Nanobody substitutions against a Bacillota recombinase catalytic domain

The site on this resolvase/invertase-type recombinase catalytic domain-containing protein from Bacillota posed a problem of mixed chemistry. A nanobody had to cover a largely helical surface of aromatic and aliphatic side chains while accommodating the polar and charged groups among them. All structures and outcomes here were computed, and no affinity was measured.

Target sequence: MKKQKTEVVVYFPYGDKEKEKLVKNYCKNNDYKIVQIFRGSNDIDLDDIMWDKAIFKMYNTIIDLSKKHKIEKVILYELNDLNYGLHSQIAICEYMLQVDVIVETIKQGEYVLDFNFDSSLEIIS

Starting nanobody: QVQLVESGGGLVQTGGSLRLSCAASGRTFSILTMGWFRQAPGKEREFVSSIFWLSGTTFYANSVKGRFTISRDNAKNTVYLQMNSLKAEDTAVYYCAAIVFFRPSIISPEDYDYWGQGTQVTVSS

Here is the predicted structure of the unmutated complex.
């Protein structure tokens, strides 16, 4: 009868009210419990050290919360909202997977790896 | 503390092959990503390839795509770089590097926490 909600953290860019609404509504429609919200900083410039700090804080918060909460996913609208190049977006997803957290995007779905022992590997650069 | 030791460099003719090895020791359980960089005389150190330690996902610079293959042996704490169809422009000192502290980027030398001493690869015509 009583269903345990999937516990998630969410991320959206600073000042993007549309994406904030989309992400929050997505979580509501999927019955996800938002444990923590992470926002980009409004004092960010094109070098984007503040984006690194927000993602760094999110990773460490997930580690800290693992004692009390089973954080299963990070929810965002699309990977490009992380405001890094493709290699960095994949690295963030991979590091989350290393701590058993799946990055899920509204636009692109869950992050997945296409890996085979004997196959050619993903080419990005 | 992680220590990295490269080996396998040398002199090879254009079209030839070499296999580089990088043995990791110390606190190897903390490694998130291993990578290869190279530095030609008068140039900046540039990304060649990387592998995520746990998942085995790999990345390659466009200039080596299809010719180089990165692989790992977690039991030996070693990564390999198989270099085929070598060209004169592949001549460089090749460095092994490791990420142990979370960062969302993997292609800049500044993202890597530990470095080996380098091994010379010389491709002659």
């Amino acid at each position: 009868m009583k269903k345990q909600k999937t516990e998630v953290v969410v991320y959206f860019p600073y000042g993007d009210k549309e994406k904030e609404k989309l992400v929050k509504n997505y979580c509501k429609n999927n019955d996800y419990k938002i444990v923590q919200i992470f926002r980009g900083s409004n004092d960010i410039d094109l070098d984007d050290i503040m984006w690194d700090k927000a993602i760094f804080k999110m990773y460490n918060t997930i580690i800290d919360l693992s004692k009390k909460h089973k954080i299963e996913k990070v929810i965002l609208y699309e990977l490009n909202d992380l405001n890094y190049g493709l290699h960095s977006q994949i690295a963030i997803c991979e590091y989350m997977l290393q701590v058993d957290v799946i990055v899920e995007t509204i636009k692109q779905g869950e992050y997945v790896l296409d890996f085979n022992f004997d196959s050619s590997l993903e080419i990005i650069s | 503390q992680v220590q990295l030791v490269e080996s396998g460099g040398g002199l090879v003719q254009t079209g030839g092959s070499l296999r580089l090895s990088c043995a990791a020791s110390g606190r190897t359980f903390s490694i998130l990503t291993m990578g290869w960089f190279r530095q030609a005389p008068g140039k900046e150190r540039e990304f060649v390839s990387s592998i995520f330690w746990l998942s085995g996902t790999t990345f390659y610079a466009n200039s080596v795509k299809g010719r180089f293959t990165i692989s790992r042996d977690n039991a030996k704490n070693t990564v390999y770089l198989q270099m085929n169809s070598l060209k004169a422009e592949d001549t460089a000192v090749y460095y092994c590097a490791a990420i142990v502290f979370f960062r969302p980027s993997i292609i800049s030398p500044e993202d890597y926490d530990y470095w080996g001493q380098g091994t010379q690869v010389t491709v002659s015509s």

Numbering is sequential along each chain, without an antibody scheme. Each mutant was compared with its parent, the best design up to that point. Substitutions are always in the nanobody.

Mutant 1. Phe102Thr and Ile106His were made together in CDR3. Phe102 had rested against target Ile55, Phe56, Tyr59 and Tyr95, while Ile106 only grazed target His87, Ala91 and Tyr95. The pair was computed to bind far more weakly, and no reliable pose emerged. Both replaced hydrophobic side chains with more polar ones, but their effects could not be separated.

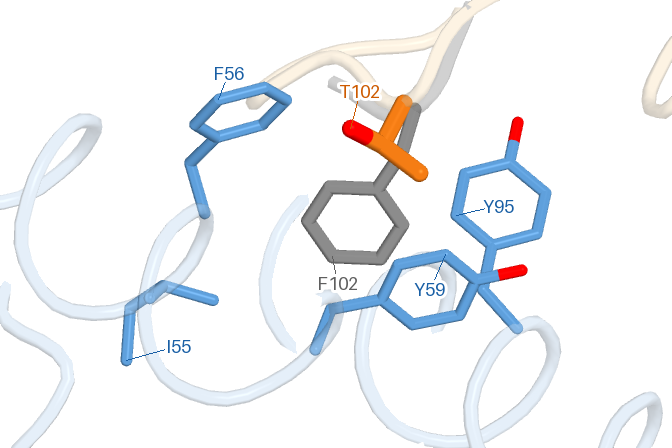
Phe102Thr laid onto the parent's pose near target Ile55, Phe56, Tyr59 and Tyr95, with the old side chain gray, the new one orange and target residues blue. Throughout, dashed lines are the polar contacts of just the one model drawn; the text counts only contacts that most of the models share.

Mutant 2. Thr57Arg changed a CDR2 residue that just reached target Glu94 and Leu113. Predicted affinity turned out higher, and this became the parent. Arg57 formed a salt bridge with target Glu94 and lay against target Phe117, so its length and positive charge probably both helped. Nanobody Ile31 also gained a backbone hydrogen bond to target Gln98, and nanobody Leu54 reached target Leu113.

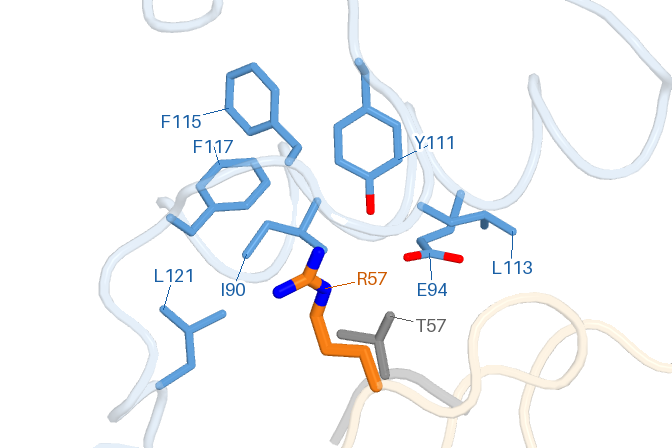
Thr57Arg with target Glu94, Leu113, Phe115 and Phe117.

Mutant 3. Phe52Ser replaced a CDR2 ring that covered target Ile90, Ala91, Glu94 and Tyr95. Modelled binding seemed far weaker than the parent's, and the nanobody could not be placed with confidence. Serine was probably too small and polar to cover this stretch of helix.

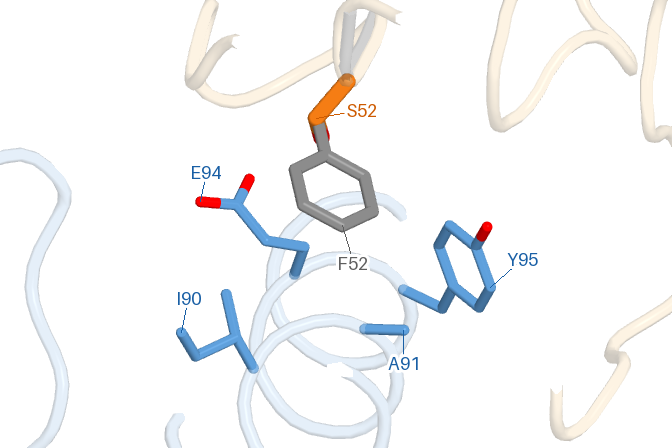
Phe52Ser laid onto the parent's pose near target Ile90, Ala91, Glu94 and Tyr95.

Mutant 4. Leu54Pro altered a CDR2 residue nestled against target Leu97, Gln98 and Leu113. Predicted binding was far worse than the parent's, with no dependable pose. Proline has less reach and restricts the backbone, so it may have both lost hydrophobic contact and distorted the loop.

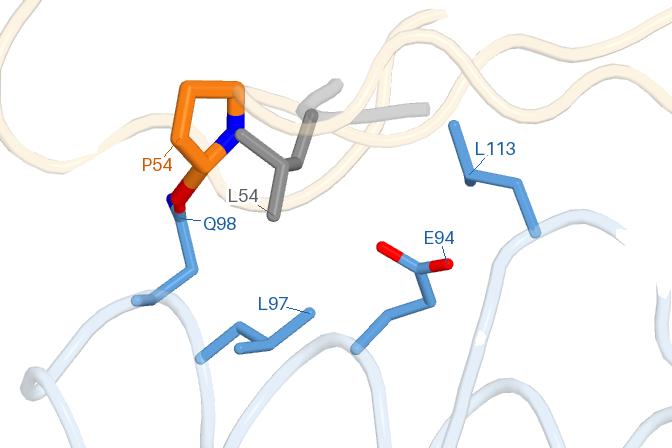
Leu54Pro with target Glu94, Leu97, Gln98 and Leu113.

Mutant 5. Leu32Ile changed a CDR1 residue lying against target Tyr95 and Gln98. The substitution greatly reduced predicted affinity and left the binding geometry uncertain. The two residues are isomers, which suggested that shape mattered, since isoleucine branches closer to the backbone.

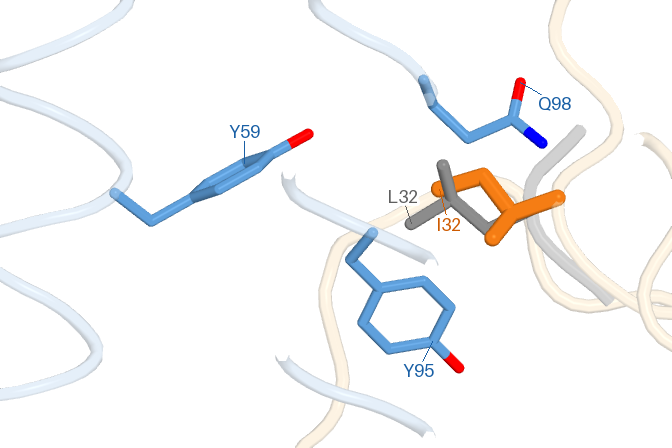
Leu32Ile with target Tyr59, Tyr95 and Gln98.

Mutant 6. Ile107Met changed a CDR3 residue in contact with target Ile123. Computed binding was essentially unaltered, and the parent was kept. Met107 leaned on target His87 instead, apparently trading one modest contact for another.

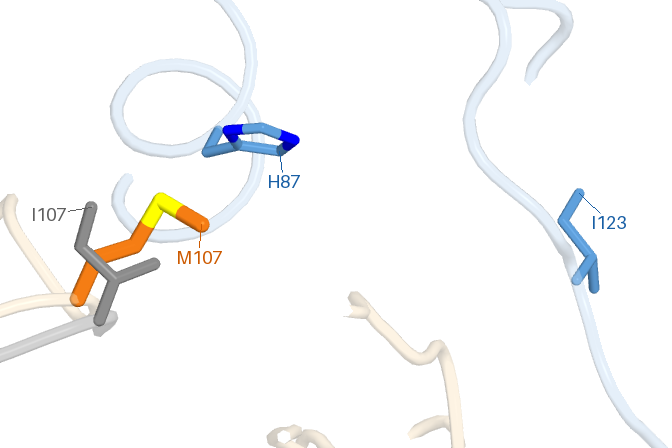
Ile107Met with target His87 and Ile123.

Mutant 7. Phe52Leu returned to the CDR2 ring over target Ile90, Ala91, Glu94 and Tyr95. Predicted affinity came out higher, and this became the parent. Leu52 kept contact with target Ala91 and Glu94, and nanobody Ile107 picked up target His87. Unlike serine, leucine presumably retained enough hydrophobic bulk, though the contacts did not clearly explain the gain.

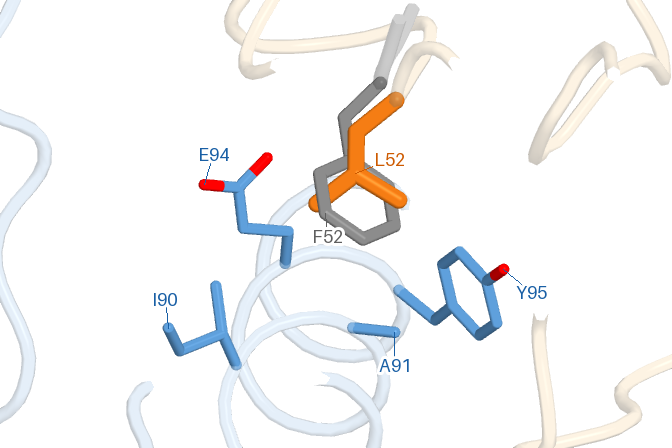
Phe52Leu with target Ile90, Ala91, Glu94 and Tyr95.

Mutant 8. Leu32Thr in CDR1 was paired with Phe102Leu in CDR3. Leu32 had touched target Tyr95, and Phe102 had sat among target Ile55, Phe56, Tyr59, Ile92 and Tyr95. Modelled binding appeared far weaker than the parent's, without a trustworthy pose. Both side chains around target Tyr95 shrank, and either change could have been responsible.

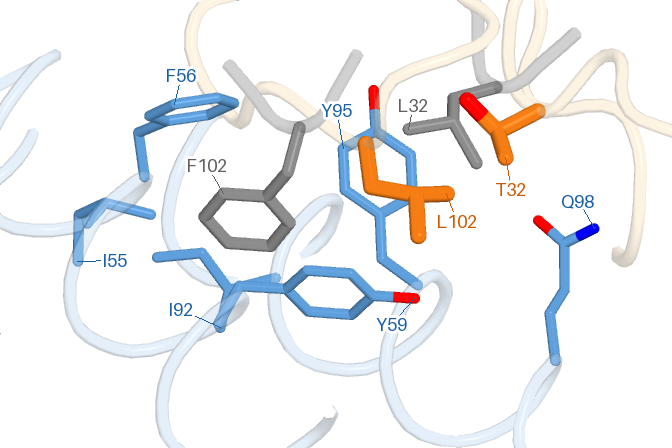
Phe102Leu and Leu32Thr with target Ile55, Phe56, Tyr59, Tyr95 and Gln98.

Mutant 9. Arg103Asp and Ser105Trp were combined in CDR3. Arg103 had brushed target Phe56 and Tyr95, and Ser105 had brushed target Ser88. Predicted binding was far worse than the parent's, and no convincing complex formed in the model. Such light contacts did not explain the loss, but the charge reversal or the added bulk may have upset the loop.

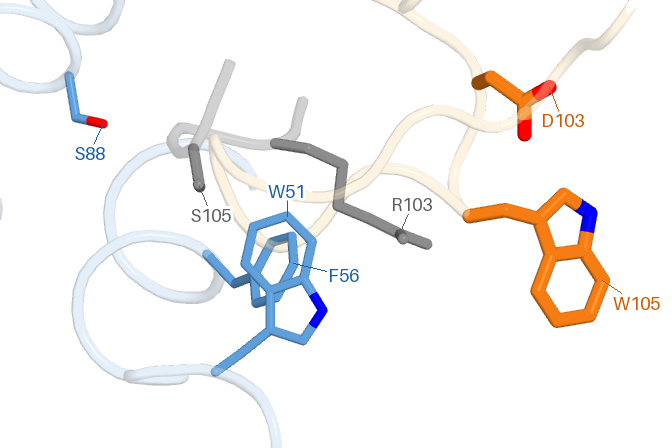
Arg103Asp and Ser105Trp laid onto the parent's pose near target Trp51, Phe56 and Ser88.

Mutant 10. Ser105Glu and Ile107Asp put acidic residues into CDR3, where Ser105 had skimmed target Ser88 and Ile107 had met target His87 and Ile123. The substitutions enhanced predicted affinity, and both were carried forward. Glu105 lay against target Tyr84, while Asp107 had no stable partner. Nanobody Leu32 gained contact with target Gln98, nanobody Phe102 reached target Met96, and the backbone of nanobody Arg103 hydrogen-bonded to target Tyr95. The loop may have seated better, but neither substitution could be credited alone.

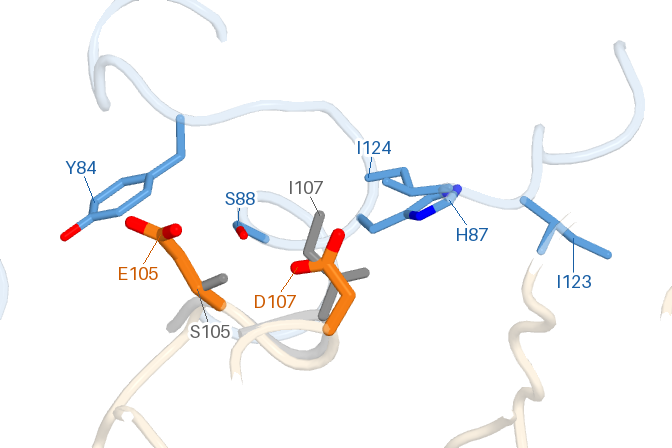
Ile107Asp and Ser105Glu with target Tyr84, His87, Ser88 and Ile123.

Mutant 11. Phe102Ile was paired with Asp107Tyr in CDR3. Phe102 had contacted target Ile55, Phe56, Tyr59, Tyr95 and Met96, whereas Asp107 had no lasting contact. The pair was computed to bind far more weakly. Tyr107 lay against target His87 and hydrogen-bonded to it, but Ile102 fell short of target Ile55 and Met96. The nanobody also lost the Leu32 contact with target Gln98 and the Arg103 backbone bond to target Tyr95. Poorer filling at position 102 was a plausible cause, though not an isolated one.

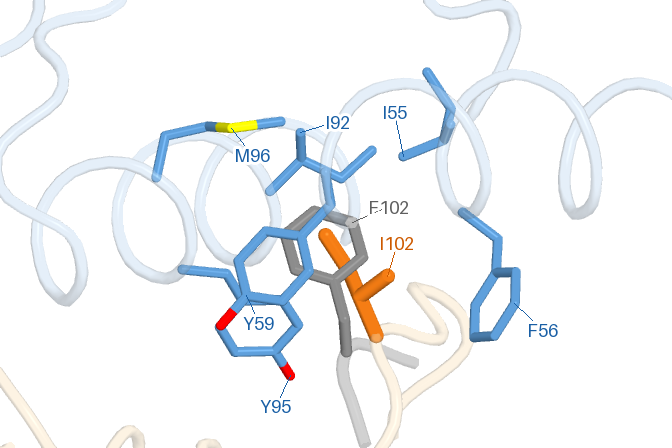
Phe102Ile with target Ile55, Phe56, Tyr59, Tyr95 and Met96.

Mutant 12. Phe59Ala removed a CDR2 ring that rested on target His87 and Leu121. Predicted affinity turned out lower. Ala59 touched target Ile123 instead, and nanobody Leu32 lost target Gln98. A methyl group probably could not replace the surface that the ring had covered.

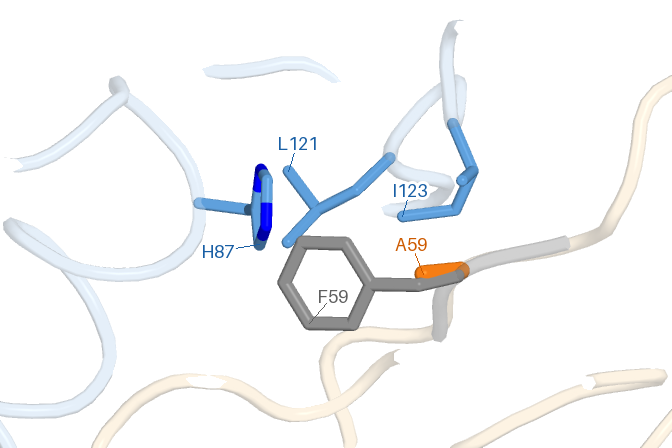
Phe59Ala with target His87, Leu121 and Ile123.

Mutant 13. Phe59Ser replaced the same ring, on target His87 and Leu121, with a small polar group. Modelled binding seemed weaker than the parent's. Ser59 hydrogen-bonded to target His87, but this apparently did not make up for the lost bulk.

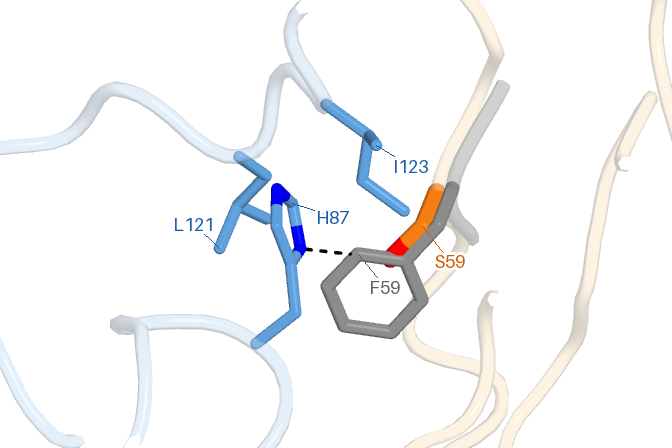
Phe59Ser with target His87, Leu121 and Ile123.

Mutant 14. Phe101Tyr added a hydroxyl to a CDR3 residue with no persistent target contact. Predicted binding was about on par with that of the parent, which was kept. Tyr101 found no steady partner either, so the hydroxyl probably had little to act on.

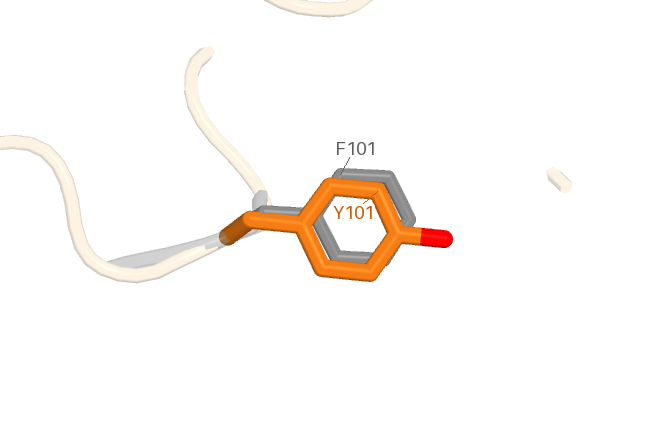
Close-up of Phe101Tyr, with no target residue near enough to be drawn.

Mutant 15. Phe102Leu was made alone, at the CDR3 ring touching target Ile55, Phe56, Tyr59, Tyr95 and Met96. The substitution greatly reduced predicted affinity. Leu102 kept target Phe56, Tyr59 and Tyr95 but lost Ile55 and Met96, and nanobody Leu32 slipped off target Gln98. Hydrophobicity alone therefore seemed insufficient without the ring's size and flat shape. Loss of this ring may also have accounted for mutants 1, 8 and 11.

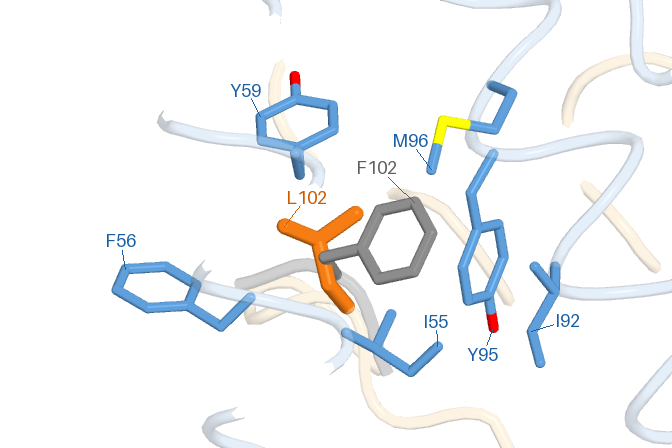
Phe102Leu with target Ile55, Phe56, Tyr59, Tyr95 and Met96.

Mutant 16. Leu52Phe restored the original CDR2 residue where leucine now touched target Ile90, Ala91 and Glu94. Computed binding was roughly unaltered, and leucine was retained. The ring added target Tyr95, nanobody Phe47 and Phe59 reached target Ile124, and Phe59 also met target Glu122. However, target Glu94 lost its salt bridge with nanobody Arg57 and its contact with nanobody Leu54. These changes may have cancelled, and leucine's earlier advantage seemed to depend on the surrounding sequence.

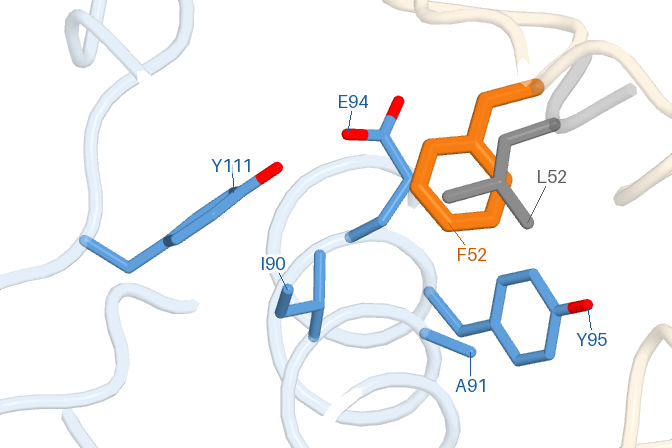
Leu52Phe with target Ile90, Ala91, Glu94, Tyr95 and Tyr111.

Mutant 17. Ile99Pro changed a residue near the start of CDR3 that only grazed target Tyr95. Predicted affinity came out far lower. Pro99 made no steady contact, nanobody Thr33 still touched target Tyr95 but lost its hydrogen bond, and nanobody Leu54 lost target Glu94. The effect was probably indirect, with proline reshaping the base of the loop.

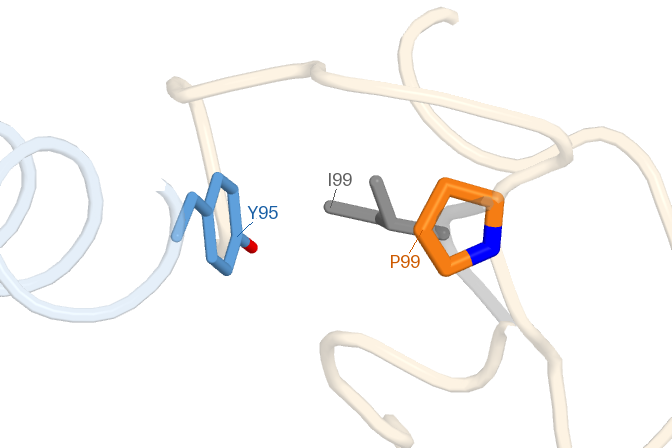
Ile99Pro with target Tyr95.

Mutant 18. Thr33Asp replaced a CDR1 residue that hydrogen-bonded to target Tyr95. Modelled binding seemed weaker than the parent's. Asp33 made only glancing contact with the tyrosine, suggesting that a charged carboxylate could not stand in for threonine's hydroxyl there.

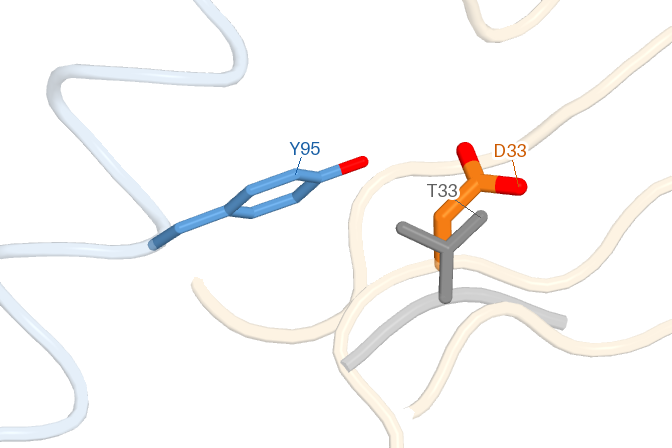
Thr33Asp with target Tyr95.

The best design was mutant 10, carrying Phe52Leu, Thr57Arg, Ser105Glu and Ile107Asp. It was predicted to bind far better than the starting nanobody, although confidence in its modelled interface was only moderate.

Final nanobody: QVQLVESGGGLVQTGGSLRLSCAASGRTFSILTMGWFRQAPGKEREFVSSILWLSGRTFYANSVKGRFTISRDNAKNTVYLQMNSLKAEDTAVYYCAAIVFFRPEIDSPEDYDYWGQGTQVTVSS

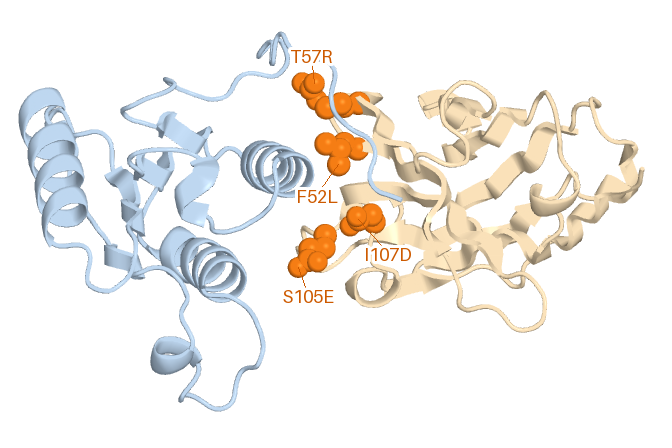
The whole final complex, with the target pale blue, the nanobody pale orange and side chains that differ from the start as orange spheres.

Overall, the predictions favored hydrophobic coverage of the target's helices, supported by well-placed polar groups. In CDR3, they favored phenylalanine at 102, filling the patch formed by target Ile55, Phe56, Tyr59, Tyr95 and Met96. In CDR1, target Tyr95 was best served by leucine at 32 and a hydrogen-bonding threonine at 33. In CDR2, they favored leucine or phenylalanine at 52, leucine at 54, arginine at 57 to pair with target Glu94, and a large ring at 59 over target His87 and Leu121.

Nanobody Glu105 and Asp107 were favored as a pair, while positions 101 and 107 tolerated conservative changes. Nanobody Pro104, against target Tyr84 and Ile92, and Ser55, hydrogen-bonded to target Glu94, also contributed to the modelled interface but were never varied. The predictions argued against smaller side chains at 59 or 102, serine at 52, branching near the backbone at 32, aspartate at 33, proline at 54 or 99, and Arg103Asp combined with Ser105Trp.